Mutating a nanobody against an ASCH domain protein

The target is an ASCH domain-containing protein from Eubacteriales, possibly a single domain of it.

Target sequence: MDGLIIKKKWLDLIVNGKKTIEIRGSDTKKEGEKIYLLESGTHKIVATAVISATYPISCSDWSEEREEHCVDISYSDLKKRYKTPYAWVLSDVTPIKDIWYYKHPQGAVIWVKNVEVVNKN

Starting nanobody (VHH): QVQLVESGGGLVQAGGSLRLSCGASGTISRFFRMGWYRQASGKQRELVASILSDGRTTYADSVKGRFTISRDNAKNTVYLQMNSLKPEDTAVYYCKAVEYLSGEPYRYWGQGTQVTVSS

Modelled complex:
């Protein structure tokens, strides 16, 4: 099962249900797949989720979905980061109650393919 | 074709309670997210509370502990129980629903219901 690397501040909002839209610079082929949510920098496996929808996010989507994406910048500034920003909708977010870690492959920044769980205790 | 209709607004004294209802013309279980927003005169619309299809809820800090969002799939209705109301809660309250069909977002708004809290 693959894993998505997310910074802790965004991951905390996803787990508590406030943030349901992750903003990325491209589409993904993993729509419908169950994935791990991986905390950047700690190698923790925090939750599982499903990417239930993806779409290129428009200016009107950006303003209408502020409470869903939780990103406090203008659409103009977003477009400076990404030529075509995408919304990845995260559903079925299930926190992992225990402390789980994964083996972080060298150079992984966004995705970890075939996450190897190394410690569940 | 989805219609959201709010009800339960009105005039209430500070410290009082109201229960808002949002009835949907479609099955509410298909909505990924439903929520209550409010807009006071001259201000931007703000999120008050939301409920996800998996039951997780979120609240604005200004209403935590006083307001409760819930859903009743049998009645096809989402509720906002508002307790310990304050004059700053005075606003038009809107219901919003979001669903995703074939990867596309569809967003629906109700027409709003006025809540007025007198001192």
């Amino acid at each position: 099962m693959d894993g998505l690397i997310i910074k802790k501040k965004w991951l905390d909002l996803i787990v508590n249900g406030k943030k349901t839209i992750e903003i990325r610079g491209s589409d993904t082929k993993k729509e419908g797949e169950k994935i791990y949510l991986l905390e950047s920098g700690t190698h923790k496996i925090v939750a599982t989720a499903v990417i239930s929808a993806t779409y290129p996010i428009s200016c009107s989507d950006w303003s209408e979905e502020r409470e869903e994406h939780c990103v406090d910048i203008s659409y103009s500034d977003l477009k400076k980061r990404y030529k075509t920003p995408y919304a990845w909708v995260l559903s079925d977010v299930t926190p992992i109650k225990d402390i789980w870690y994964y083996k972080h492959p060298q150079g992984a920044v966004i995705w970890v393919k075939n996450v190897e769980v190394v410690n569940k205790n | 074709q989805v219609q959201l209709v709010e009800s339960g607004g009105g005039l209430v004294q500070a410290g009082g309670s109201l229960r808002l209802s949002c009835g949907a013309s479609g099955t509410i279980s298909r909505f990924f997210r439903m929520g209550w927003y409010r807009q006071a005169s001259g201000k931007q619309r703000e999120l008050v509370a939301s409920i996800l299809s998996d039951g997780r809820t979120t609240y604005a800090d200004s209403v935590k502990g006083r307001f409760t969002i819930s859903r009743d799939n049998a009645k096809n209705t989402v509720y906002l129980q508002m307790n310990s109301l304050k004059p700053e809660d005075t606003a038009v309250y809107y219901c919003k629903a979001v669903e995703y069909l074939s990867g596309e977002p569809y967003r629906y708004w109700g027409q709003g219901t006025q809540v007025t809290v007198s001192s």

Every structure and binding effect here comes from computation, not experiment. Numbering runs sequentially along each chain and follows no antibody scheme.

The site on the target has three parts: an acidic helical face (D61, E64, E65, E67, E68), a largely nonpolar strand surface (A53, Y55, V89, with S91 alongside), and an edge formed by I14 to T20 together with D92 and V93. In the starting model, the nanobody's R33, L47, K96, R107 and W109 face the acidic part. Its F32, Y100 and P105 cover the strands, while L52, R56 and T58 of CDR2 meet the edge. Each variant is built on, and compared with, the best design so far, called the parent.

The first variant is R107Y, in CDR3, and the modelled interface deteriorates sharply. The arginine lies against target D61, E64 and E65, forming salt bridges with D61 and E65. The tyrosine variant cannot be placed reliably, so its contacts are unknown. Lost charge pairing, with nothing else changed to compensate, is a plausible cause.

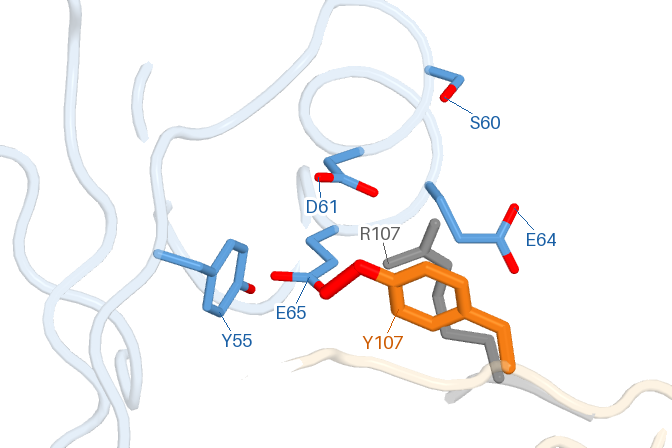
R107Y, with the old side chain in gray, the new one in orange, and target Y55, S60, D61, E64 and E65 in blue. Here and below, any dashes link polar atoms that lie close in one sampled model; the text goes by what most predictions agree on, which may be fewer bonds.

With E104R, also in CDR3, the modelled interface improves. Neither side chain keeps a steady contact with the target, and binder L52 even loses touch with target G17, so contacts do not explain the gain. Replacing a negative charge with a positive one may suit the acidic site at longer range. E104R is carried forward in the new parent.

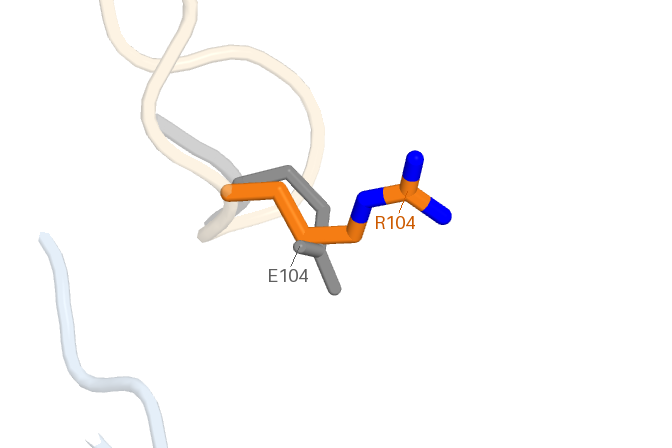
E104R, with no target residue near enough to be drawn.

F32Y adds a hydroxyl in CDR1, and the modelled interface deteriorates. Either ring sits against target T20, V89 and S91, and tyrosine adds a hydrogen bond to the backbone of L90. That bond may not repay the cost of stripping water from the hydroxyl and fitting it in.

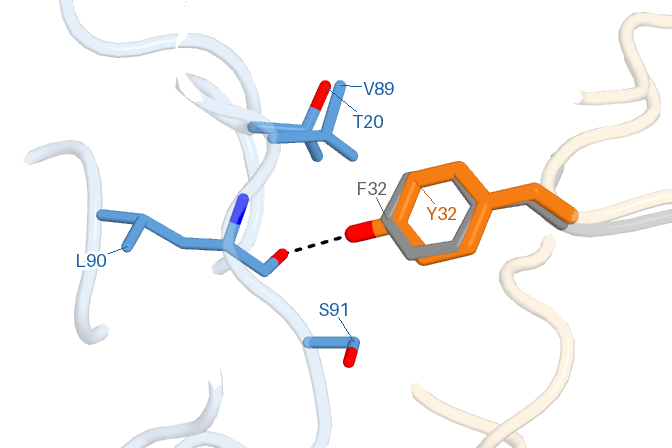
F32Y beside target T20, V89, L90 and S91.

The CDR3 mutation P105V makes the modelled interface deteriorate badly. Proline rests on target Y55, and so does valine. Since the contact survives, a likelier explanation is loop shape: proline restricts the backbone in a way valine cannot.

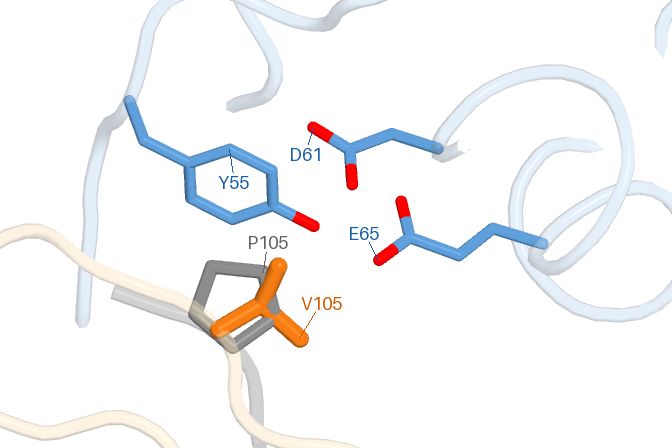
P105V with target Y55, D61 and E65.

For R56Y/P105V, the modelled interface deteriorates severely. In the parent, binder R56 hydrogen bonds to the backbone of target I14 and V15 and leans on V93, while P105 meets target Y55. The variant has no dependable binding pose. P105V is damaging alone, so the share due to R56Y is unknown.

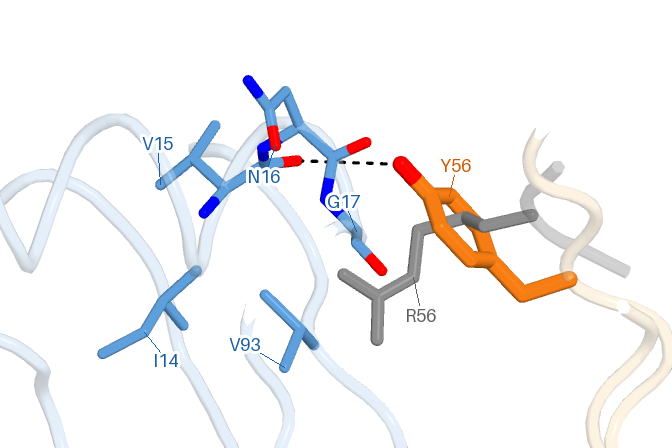
R56Y near target I14, V15, N16, G17 and V93.

When CDR2 takes L52S, the modelled interface deteriorates steeply. Leucine sits against target T20, which the shorter, polar serine only grazes. This suggests that the position needs enough nonpolar bulk to cover the threonine.

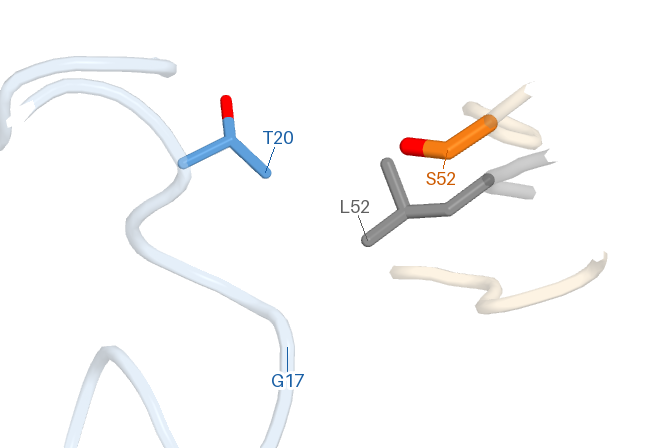
L52S facing target G17 and T20.

D54N/G103L brings a large deterioration of the modelled interface. Asparagine removes a negative charge near target D92 but finds no lasting contact. Binder G103 brushes target A53, T54 and Y55, and leucine makes similarly faint contact with E31, T54 and Y55. Meanwhile, binder R56 loses target I14 and V93, and binder T58 loses target G17. A looser hold by CDR2 may explain the result, though neither mutation is tested alone.

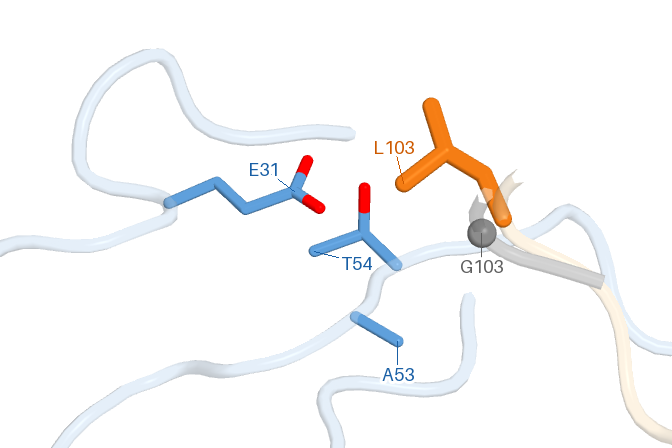
G103L alongside target E31, A53 and T54.

With R107Q, the modelled interface deteriorates sharply. Glutamine makes a hydrogen bond to the backbone of target E64, but the salt bridges to D61 and E65 are gone, and binder T58 slips off target G17. The backbone bond appears to be a poor substitute for engaging those acidic side chains.

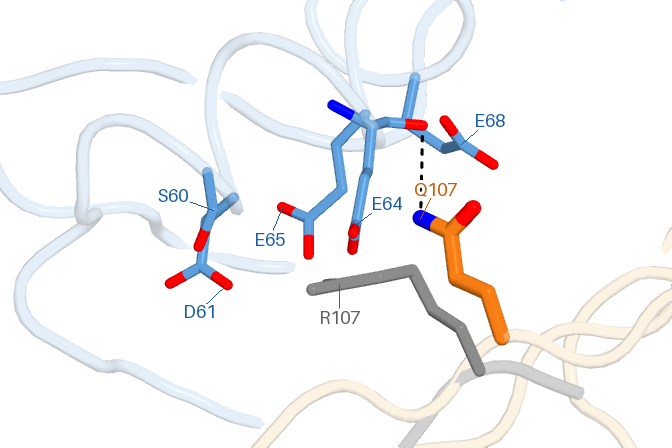
R107Q among target S60, D61, E64, E65 and E68.

R56K/T58M changes CDR2, and the modelled interface deteriorates. Lysine gives up arginine's hydrogen bonds to the backbone of target I14 and V15, instead touching G17 and bonding to the backbone of V93. Methionine keeps threonine's contact with target K18 but not with G17. Arginine's branched tip may suit the carbonyls at this helix end better than lysine's amine, although the two mutations cannot be separated.

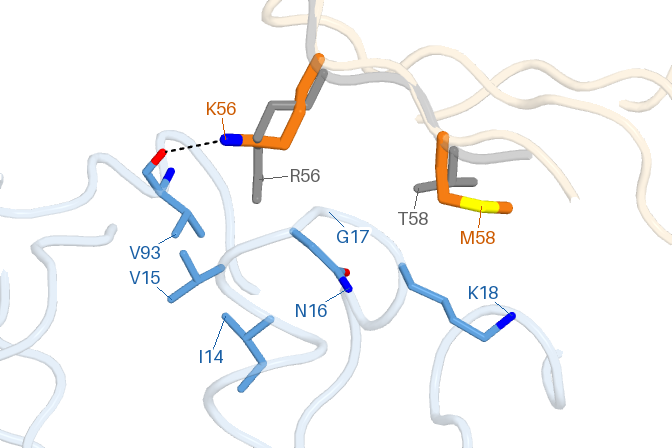
R56K/T58M with target I14 through K18 and V93.

In L52G/Y100H, the modelled interface deteriorates greatly. Glycine leaves target T20 without its leucine partner, and histidine keeps target A53 and V89 but no longer reaches Y55. Binder R33 also loses its contact and salt bridge with target E68. Both replacements are smaller, so lost surface coverage is a reasonable reading, in line with L52S.

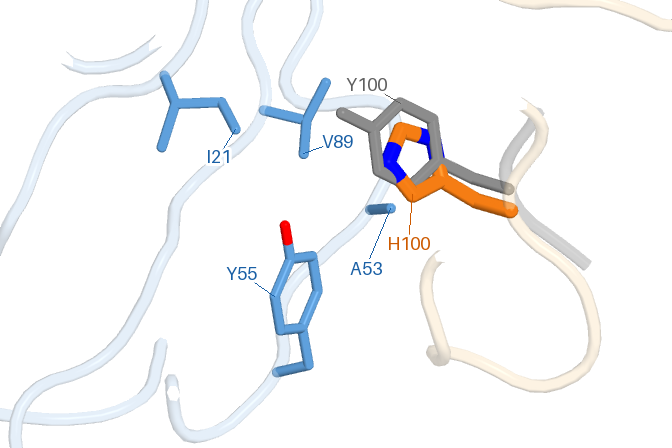
Y100H over target I21, A53, Y55 and V89.

Combining F32W/P105V, the modelled interface deteriorates heavily. The parent's residues cover target T20, V89, S91 and Y55, but the variant gives no trustworthy pose for comparison. Tryptophan might be too large here, yet P105V could account for the result on its own.

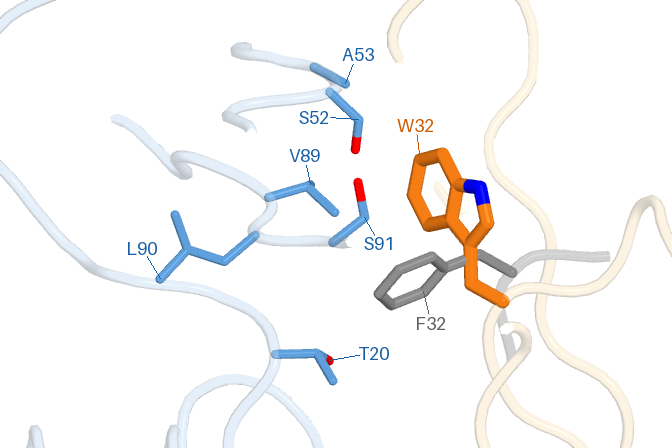
F32W with target T20, A53, V89, L90 and S91.

The modelled interface deteriorates with D54N/T58L. Asparagine again removes the like charge near target D92 without gaining a partner, and leucine keeps threonine's contacts with target G17 and K18. Binder R56 shifts, trading target I14 and V93 for contact with N16 and G17, including a hydrogen bond to the N16 backbone. Both D54N variants disturb R56, hinting that the aspartate helps organize CDR2, but each carries a second mutation.

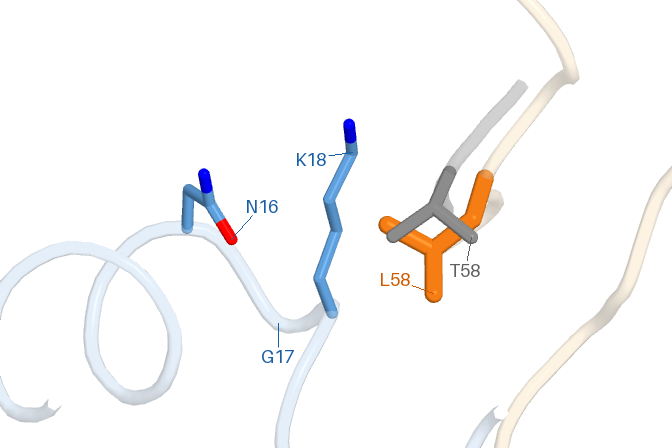
T58L next to target N16, G17 and K18.

D54R/R107Y causes the modelled interface to deteriorate severely. In principle, arginine could turn the repulsion from target D92 into attraction, while tyrosine gives up the salt bridges to target D61 and E65. The placement is too uncertain to show new contacts. Evidently D54R does not rescue R107Y.

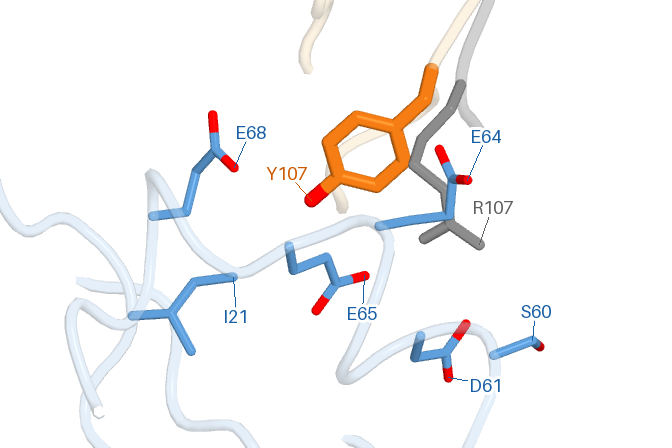
R107Y with target I21, S60, D61, E64, E65 and E68.

Under R56P/P105K, the modelled interface deteriorates by a wide margin, and no reliable pose emerges. Proline cannot donate the hydrogen bonds that R56 makes to target I14 and V15, and a flexible lysine replaces the rigid ring against target Y55. Either change could be responsible.

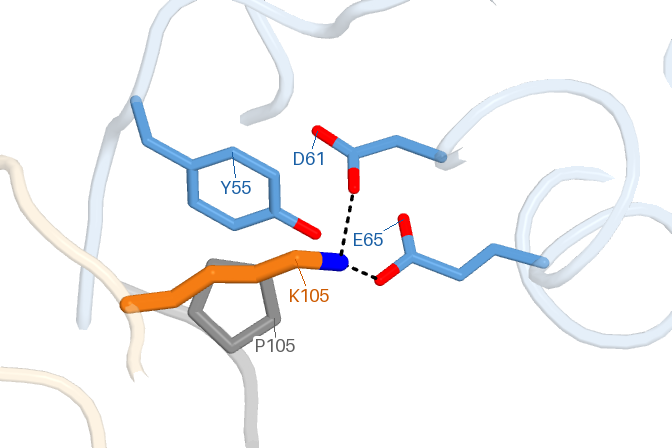
P105K near target Y55, D61 and E65.

R33N, in CDR1, makes the modelled interface deteriorate. Arginine forms a salt bridge with target E68, whereas asparagine only skims target T20. Binder D54 gains contact with target D92, including a backbone hydrogen bond, and binder R56 reaches target G17. These additions apparently fail to replace the charge pair.

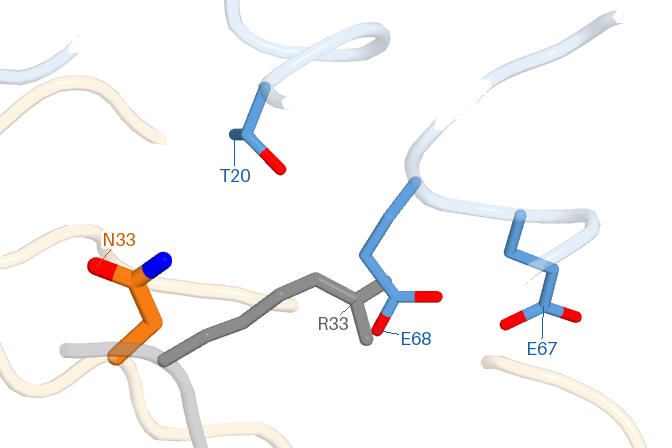
R33N beside target T20, E67 and E68.

With R33F at the same position, the modelled interface also deteriorates. The ring makes only glancing contact with target E68, while binder D54 picks up hydrogen bonds to the backbone of target D92 and V93. Since a polar and an aromatic replacement both fall short, arginine's charge and reach probably matter.

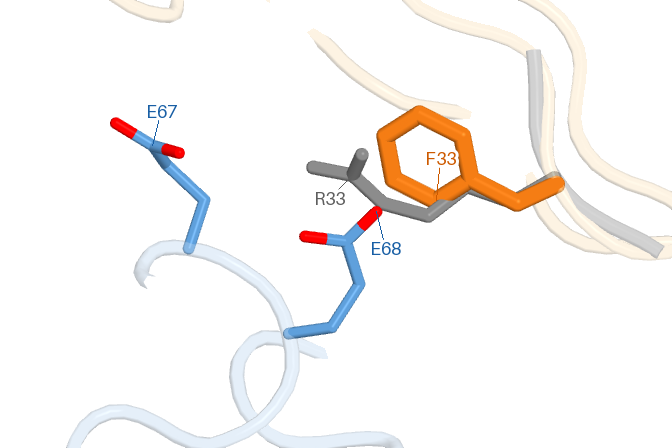
R33F facing target E67 and E68.

V98T/R107Y changes CDR3, and the modelled interface improves. Tyrosine replaces arginine's salt bridges with hydrogen bonds to the same target residues, D61 and E65, and lies against E64 and E65. Binder K96 gains closer contact and a salt bridge with target E64, and binder L52 regains target G17. Because R107Y is strongly unfavorable in both earlier variants, one of which already carries E104R, V98T looks like the enabling change, though it is never tested alone. Its contacts do not show how, as valine and threonine both merely graze target E68. An effect on CDR3 conformation is possible. Both mutations are kept.

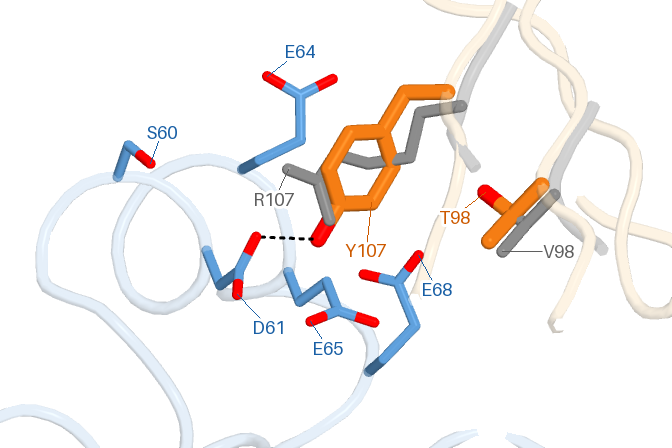
V98T/R107Y with target S60, D61, E64, E65 and E68.

The best design overall is V98T/E104R/R107Y, whose modelled interface is greatly improved over the start and is predicted with confidence.

Final sequence: QVQLVESGGGLVQAGGSLRLSCGASGTISRFFRMGWYRQASGKQRELVASILSDGRTTYADSVKGRFTISRDNAKNTVYLQMNSLKPEDTAVYYCKATEYLSGRPYYYWGQGTQVTVSS

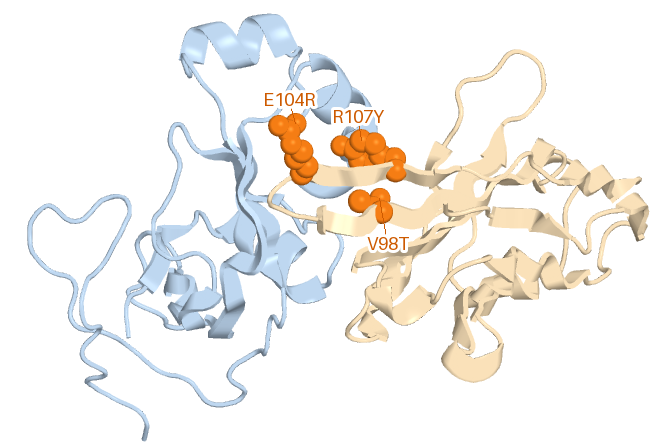
The final complex, with the target in pale blue, the nanobody in pale orange, and the side chains of V98T/E104R/R107Y as orange spheres.

At the target's acidic face, the predictions favor positive charges and hydrogen bond donors: binder R33 against E68, K96 against E64 and E68, and framework W109 bonded to E64, with framework L47 resting on E67. Binder position 107 should engage target D61 and E65, through arginine or, better, tyrosine accompanied by T98. Arginine is also preferred to glutamate at 104, despite having no steady partner.

Over the strands and target T20, the models favor rings and nonpolar bulk: binder F32, L52, P105 and Y100, which also hydrogen bonds to target E65 in the final design. At the edge, they favor keeping binder R56 against the backbone around target I14, and T58 against target G17 and K18, although that evidence comes from paired mutations.

The predictions argue against shrinking L52, replacing P105, adding a hydroxyl to F32, neutralizing R33, and using glutamine at 107 or tyrosine there without V98T. None of the variants that remove the apparent repulsion between binder D54 and target D92 improves the modelled interface, so the aspartate is best left in place.